Side-chain changes in a minibinder against a Sporocytophaga DUF4286 protein

The target is a DUF4286 domain-containing protein from Sporocytophaga.

Target sequence: MIIYNLTLVSLPEIQTKVLSEIKSNYIPALQKNKHGLNHKVMKVLSGEGNESTFALQVSFESQDNYISFIDTYEYILIEEIQKKFPNQVMPFATLLEEL

Starting binder sequence: SEEELEELELSDEMVEMWARAAVQSLKTVVGSIENPEELVERYKRAIREAAARGEPFTYEDYKAENFRILREEFGYSDKEVARIARGLYRPRRQ

Backbone model:
């Protein structure tokens, strides 16, 4: 299982808006456009810093499905985040493999 | 307008937070960094330069700075950077 892990970092003051967008917009749009098998949002629990971090995880059956998502949709997702939260949310993507 | 300026303004706190998150993300690619504070300052400059132009610091700007650092500080070849860019965000095997 291939996991696209998108970390969204922001100040705590906007964390409720960020979570709302993930649940009401980004996950539904991924589902509607048939990207990924499973869609999860988690809060990264940190013992340090004055920041809020969510992890949006999208699972894929294969590397080919992941590459298709990266080539055709990831930039749209990122643009939507940056348009909604200019200078407020910093995305960082990591590719994971479930062992 | 004032609203536009407020939307584009970056606090020192946001710049610091962003730059440190970027360095932490870079660590997942390179494993370890000898002088992380030097790279924090490099990302801070890039973020502030975009703000000085009235522009957000985009994910594409972050990636471009990231690839420059990989080449200049870690000795990655253009071919290695292109492979990282194509397999974006794949963890190293180590």
């Amino acid at each position: 299982m291939i996991i696209y892990n998108l970390t969204l970092v922001s100040l705590p003051e906007i964390q409720t808006k960020v979570l709302s967008e993930i649940k009401s917009n980004y996950i539904p749009a991924l589902q509607k456009n048939k990207h990924g098998l499973n869609h999860k949002v988690m809060k990264v629990l940190s013992g340090e810093g004055n920041e809020s971090t969510f992890a949006l995880q999208v699972s894929f059956e294969s590397q080919d499905n992941y590459i298709s998502f990266i080539d055709t949709y990831e930039y749209i997702l990122i643009e939507e985040i940056q348009k909604k939260f200019p200078n407020q949310v910093m995305p960082f993507a990591t590719l994971l493999e479930e062992l | 307008s004032e609203e536009e300026l407020e939307e584009l303004e970056l606090s020192d706190e946001m710049v610091e937070m962003w730059a440190r998150a970027a360095v932490q993300s870079l660590k997942t690619v390179v494993g370890s960094i000898e002088n992380p504070e030097e790279l924090v300052e490099r990302y801070k400059r890039a973020i502030r330069e975009a703000a000085a132009r009235g522009e957000p610091f985009t994910y594409e700007d972050y990636k471009a700075e990231n690839f420059r650092i990989l080449r200049e500080e870690f000795g990655y070849s253009d071919k290695e950077v292109a492979r990282i860019a194509r397999g974006l965000y794949r963890p190293r095997r180590q």

All structures and binding effects described here are computed, not measured.

The first candidate, P56N+L88I, is predicted to bind about as well as the starting binder. Binder P56 only grazes target N87, whereas asparagine rests against it and forms a hydrogen bond. Isoleucine at binder position 88 reaches target I67, where leucine has no lasting partner. The added contacts bring no evident benefit, and the starting binder remains the parent sequence, the best design so far.

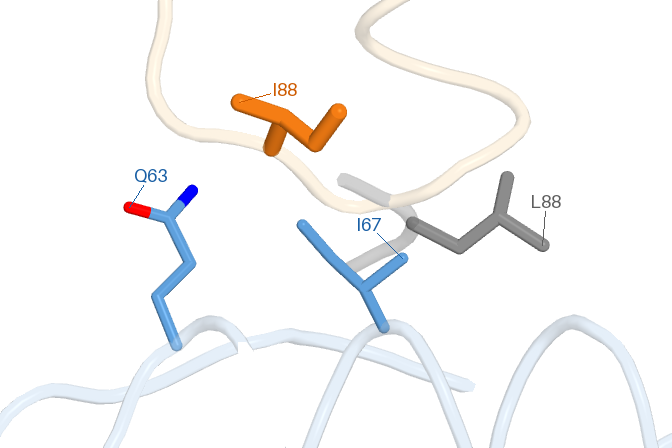
L88I near target Q63 and I67, with the old binder laid onto the new pose, the old side chain gray, the new one orange and target residues blue. Only one of the repeated predictions is pictured each time, with dashes for its possible hydrogen bonds; the discussion ignores those that don't recur across predictions.

Q24M leaves the predicted hold on the target looser than that of the parent sequence. Binder Q24, in helix 2, has no persistent target contact, and the mutant cannot be placed reliably, so the contacts do not explain the loss. The mutation is dropped.

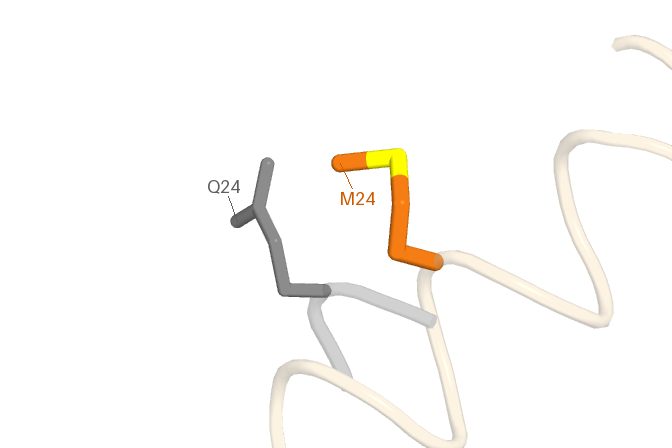
Q24M, with no target residue near enough to draw.

If Y62T is applied, predicted binding falls steeply. Binder Y62, in helix 4, lies against target F92, while the mutant has no dependable bound model. Threonine is short and branches close to the backbone, so it probably cannot offer that ring enough nonpolar surface. Tyrosine stays.

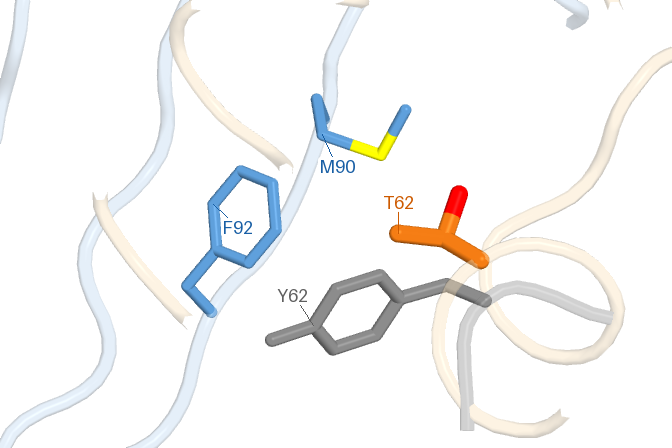
Y62T beside target M90 and F92.

In a word, the prediction for E7K+Y89R is neutral. Lysine in binder helix 1 gives up the glutamate's faint contact with target P86, and arginine at loop position 89 picks up an equally faint one with target L95. Both sites appear peripheral, and neither mutation is kept.

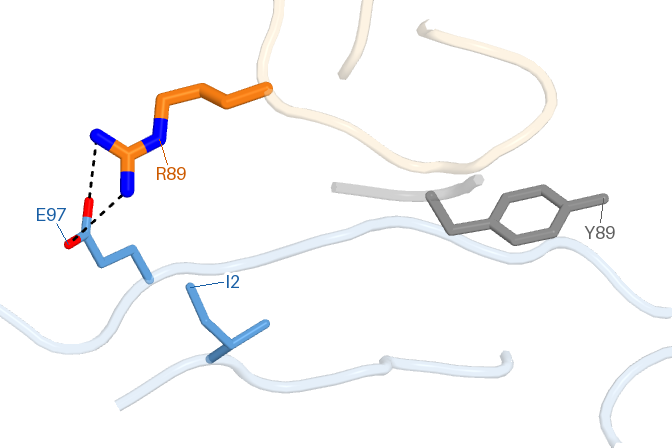
Y89R near target I2 and E97, with the old binder laid onto the new pose.

For M14Q+W18Q, the computed verdict is better. Both sites lie in binder helix 2. M14 rests on target L11, whereas Q14 merely brushes L11 and N87. Binder W18 covers target N87 and M90, and Q18 retains M90. Nearby, binder A21 shifts from target F92 to V9 and M90, and binder Q24 meets F92 as A22 leaves it. Removing bulk may let the helix settle differently, although neither mutation can be credited alone. Despite losing the backbone hydrogen bond between binder F57 and target N87, this candidate becomes the parent sequence.

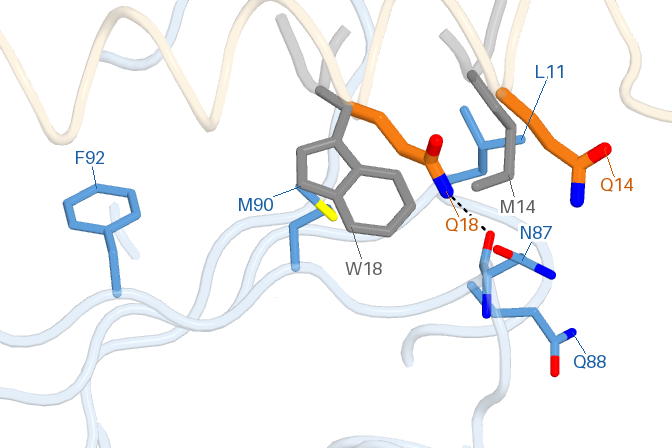
M14Q+W18Q among target L11, N87, Q88, M90 and F92.

The L10Y+M17I candidate is expected to bind far worse than the new parent sequence. Binder L10, in a loop, leans on target N87, and M17 in helix 2 spreads across target V9, S10, L11, E51 and M90. Stiff, branched isoleucine may fit that surface poorly, or tyrosine may be too bulky for the loop. No trustworthy bound structure emerges to separate these possibilities, and both mutations are discarded.

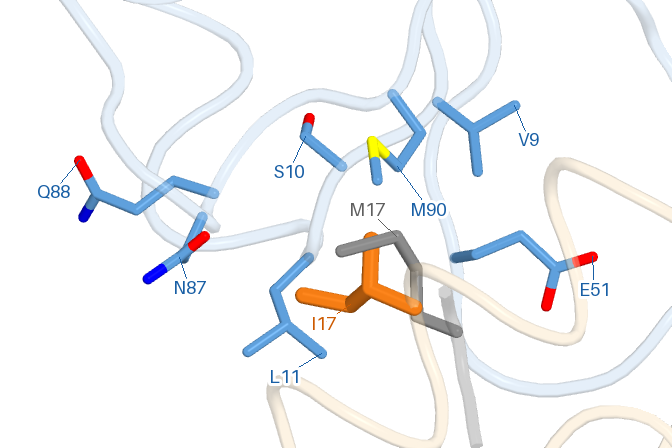
M17I with target residues including V9, S10, L11, E51 and M90.

Q14E+Y59I loosens the modelled grip. Binder position 14 stays at the margin, near target L11. In helix 4, binder Y59 lies against target I78 and P91 and has a backbone hydrogen bond to Q82. Isoleucine touches Q82 and P91 but lacks both that bond and the I78 contact. Its shorter reach is a plausible cause, though the new charge at position 14 may contribute. The parent sequence stands.

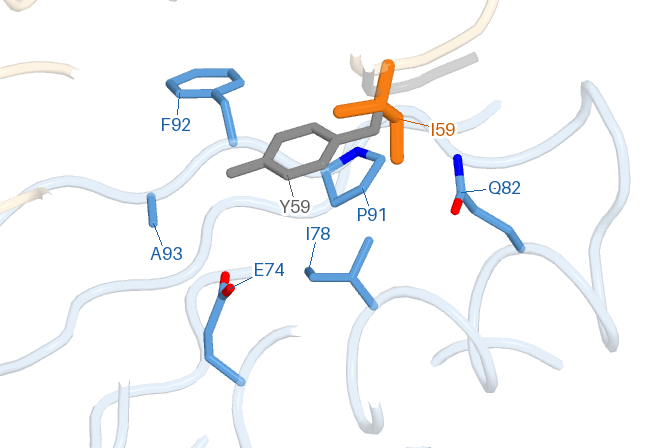
Y59I with target residues including E74, I78, Q82 and P91.

With P91S in the binder, predicted binding goes down. Neither proline nor serine at this loop position stays in touch with the target, so the contacts offer no explanation. Added backbone flexibility is one possibility. Proline is retained.

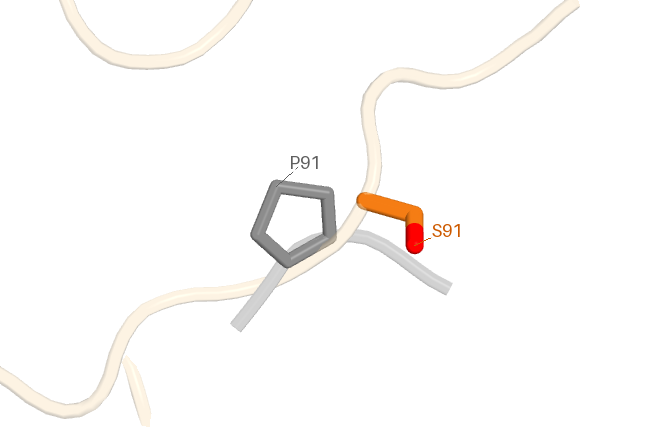
Binder mutation P91S, with no target residue within drawing range.

The prediction for L8F+L10Y comes down to far worse. Phenylalanine in binder helix 1 meets target N87 more fully than leucine does, and Y10 adds a hydrogen bond to the same residue while still lying against it. However, binder Y59 loses its backbone hydrogen bond to target Q82. The larger rings may improve local contact while unseating the binder elsewhere. The pair is rejected.

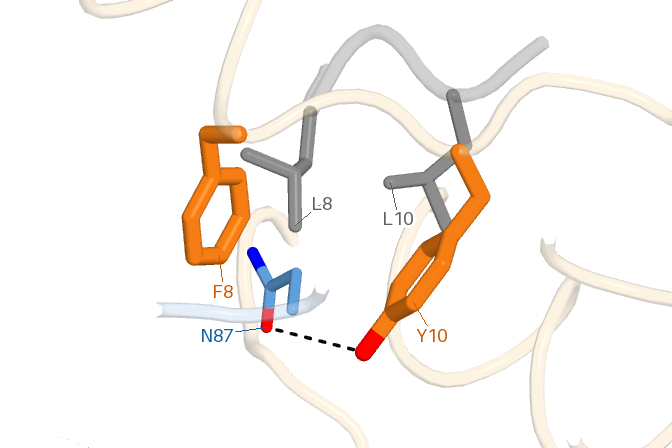
L8F+L10Y around target N87.

For D12E, the computed call is no difference. The mutation lengthens a side chain in binder helix 2 while preserving its charge, and neither version engages the target. The parent sequence is unchanged.

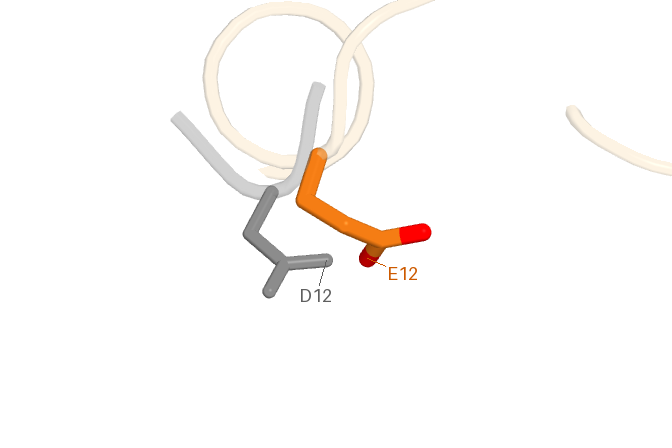
D12E, with no target residue close enough to show.

The P56T candidate is predicted to bind less well. Threonine, like proline, only skims target N87 from this binder loop, but binder M17 and Q18 both lose target M90. The cost therefore seems indirect. Since asparagine is tolerated here in the first candidate, threonine's branched shape may matter more than the absence of proline. The mutation is set aside.

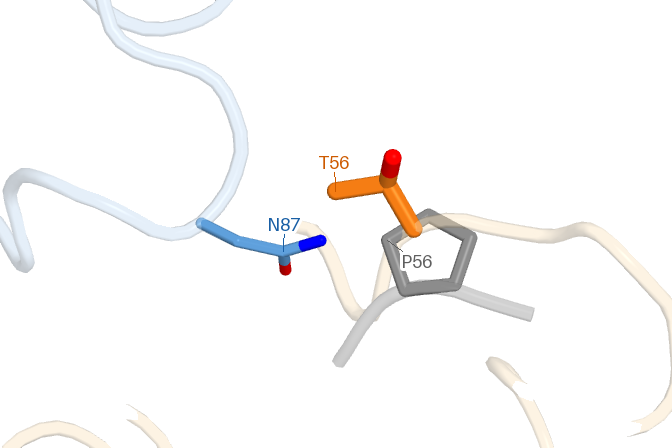
P56T next to target N87.

L10A leaves the predicted hold far looser. Leucine in this binder loop sits against target N87, and the alanine mutant yields no reliable binding arrangement. This single mutation shows that position 10 matters in its own right. Together with the poor results of both candidates carrying tyrosine there, it suggests a need for a medium-sized nonpolar side chain. Leucine stays.

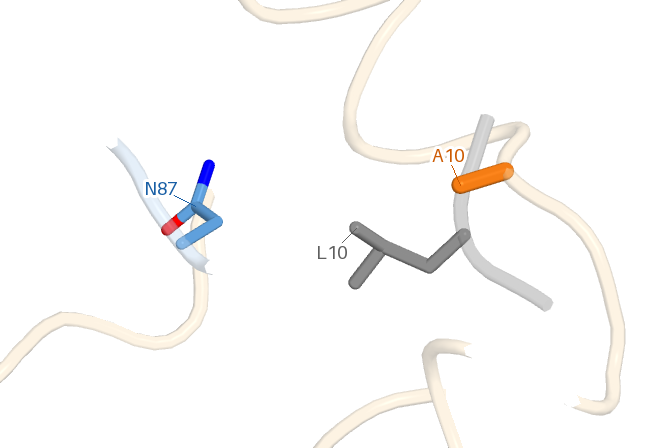
L10A beside target N87.

If R20F+R86D is introduced, binding is expected to fall. Phenylalanine in binder helix 2 presses a nonpolar ring against target E51, which R20 only grazes. In helix 5, binder R86 forms a salt bridge with target D71 that aspartate cannot make. Binder E16 also ends up near the like charge of target E51, and binder E13, Y59 and L88 lose interactions with target L11, Q82 and I67, respectively. Removing positive charge near these acidic residues is probably unfavorable, and the candidate is dropped.

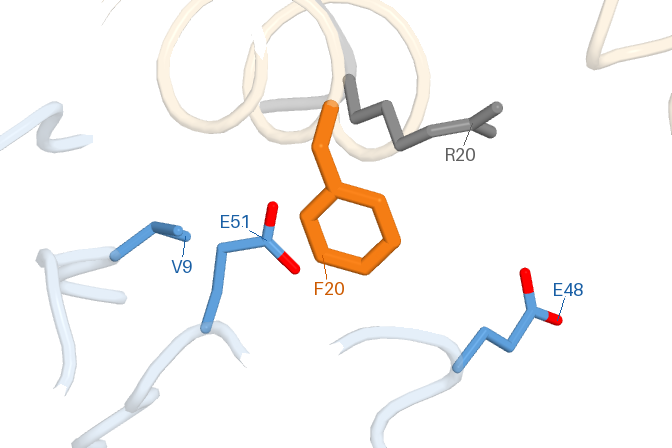
R20F near target V9, E48 and E51.

In brief, A21L+G87A is predicted to be far worse. Binder A21 in helix 2 fits against target V9 and M90, and binder G87 in helix 5 makes a backbone hydrogen bond to target Y66. Both mutations enlarge small residues close to the target, so crowding at either is plausible, but the mutant's placement is too uncertain to tell. Neither is kept.

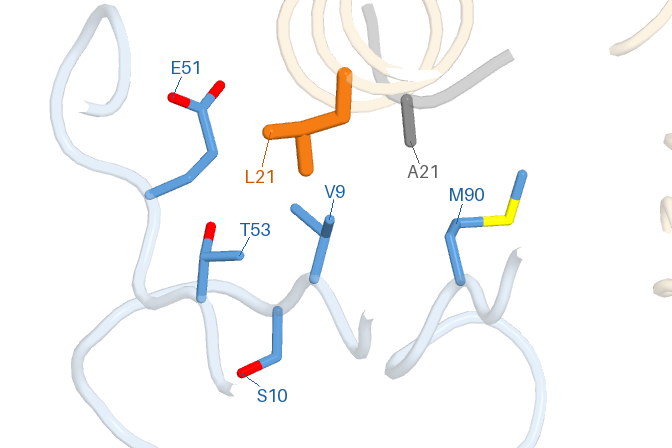
A21L laid onto the earlier design's pose, among target V9, S10, E51, T53 and M90.

For Y62M, the computed verdict is far better. In the current parent sequence, binder Y62 touches target M90 and hydrogen-bonds to the backbone of target P91. Methionine gives up that bond and lies against both M90 and F92. Binder F57 regains its backbone hydrogen bond to target N87 and reaches target M90, which binder M17 releases. A long, flexible, nonpolar side chain seems to follow this patch more closely than a rigid ring, while providing the reach that threonine lacks. This candidate becomes the parent sequence.

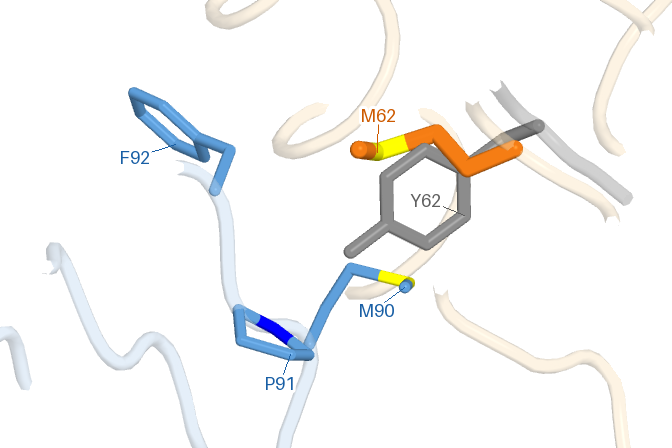
Y62M with target M90, P91 and F92.

The Q24M+S25G candidate is predicted to bind far worse. Binder Q24 and S25 in helix 2 both rest on target F92. Methionine maintains its contact, but glycine scarcely reaches the ring, and binder F57 loses its backbone hydrogen bond to target N87. Glycine removes a side chain and tends to destabilize helices, which makes it the likelier cause, although it is not tested alone. The parent sequence stands.

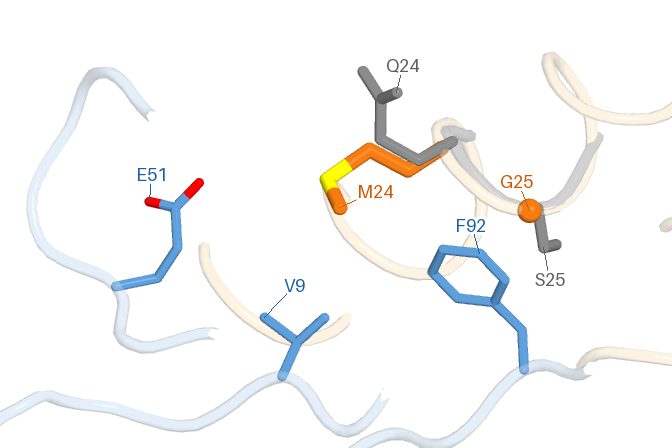
Q24M+S25G near target V9, E51 and F92.

Q24M+R90G leaves the modelled hold about as it was. Binder M24 keeps target F92 and adds V9, while loop position 90 of the binder has no lasting contact in either form. This strengthens the suspicion against S25G. Q24M alone is unfavorable in the starting binder, where position 24 lacks a steady partner, so its effect may depend on how helix 2 sits. Neither mutation is adopted.

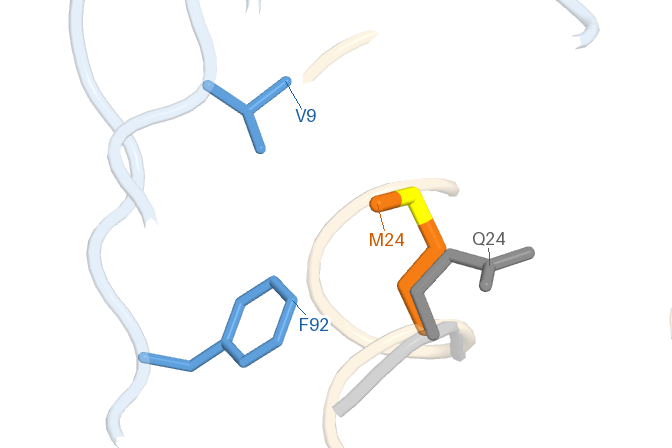
Q24M beside target V9 and F92.

When Q18R is applied, predicted binding drops sharply. Binder Q18 in helix 2 nestles against target N87 and M90, and the mutant has no convincing bound model. Because bulky tryptophan is accommodated here in the starting binder, arginine's charge beside nonpolar M90 may be more troublesome than its size. Glutamine stays.

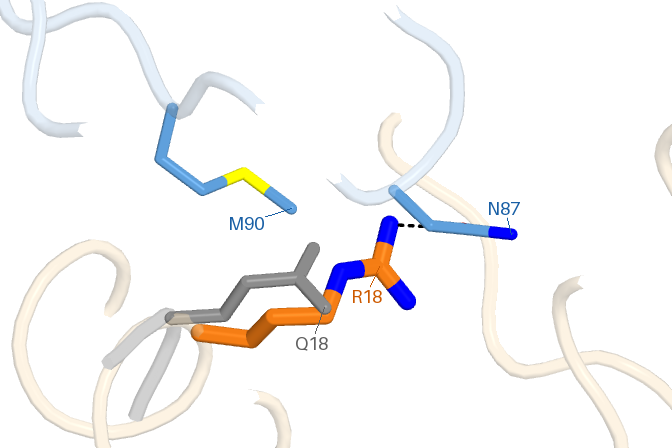
Q18R with target N87 and M90.

In a word, the prediction for E7Y+M62V is worse. Binder position 7 in helix 1 engages the target with neither side chain. Valine at position 62 keeps target M90 but misses F92, and binder F57 also loses M90. A new hydrogen bond from binder Y59 to the backbone of target A93 does not make up the difference. As with threonine, short reach is the likely problem, though an effect of E7Y cannot be excluded. The candidate is discarded.

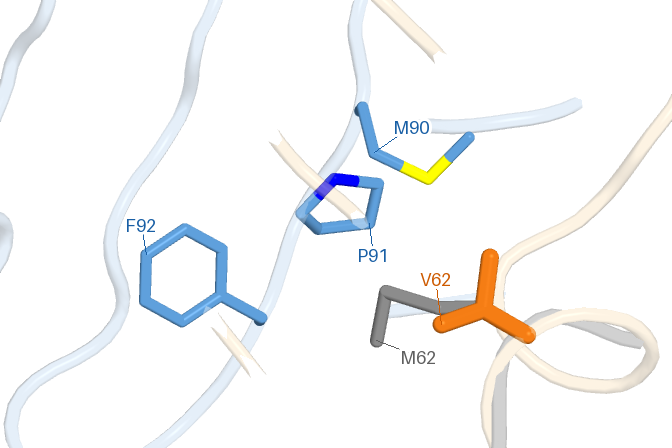
M62V with target M90, P91 and F92.

The best design overall carries M14Q+W18Q+Y62M. It is predicted to bind far better than the starting binder, and its interface is modelled with confidence.

Final binder sequence: SEEELEELELSDEQVEMQARAAVQSLKTVVGSIENPEELVERYKRAIREAAARGEPFTYEDMKAENFRILREEFGYSDKEVARIARGLYRPRRQ

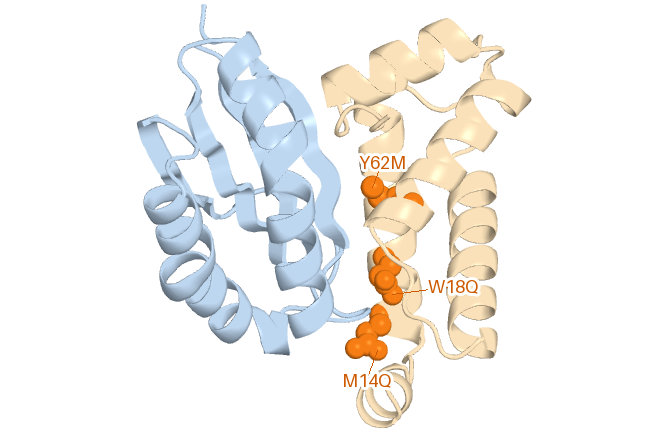
The whole final complex, with the target pale blue, the binder pale orange and the side chains changed by M14Q+W18Q+Y62M as orange spheres.

The predictions favor a binder that covers the target's nonpolar strand residues V9, M90 and F92 and fits closely around the loop residue N87. On the binder, position 62 does best with long, flexible methionine spanning target M90 and F92, and position 10 with leucine against target N87. Helix 2 is favored with the Q14 and Q18 pair. Evidence from paired mutations also supports keeping flexible M17, small A21 and S25, aromatic Y59 against target I78 and P91, and positive R86 for target D71. Backbone hydrogen bonds from binder F57 and Y59 to target N87 and Q82 complete the modelled interface.

The predictions argue against short, branched residues at binder position 62, alanine at 10, arginine at 18, threonine at 56 and serine at 91. Less directly, they disfavor tyrosine at 10, bulk at 21, glycine at 25 and the loss of positive charge near the target's acidic residues. Extra contacts at the margins bring no predicted gain by themselves, and the favored side chains appear to be those whose size and flexibility let helices 2 and 4 settle together onto the target's strands.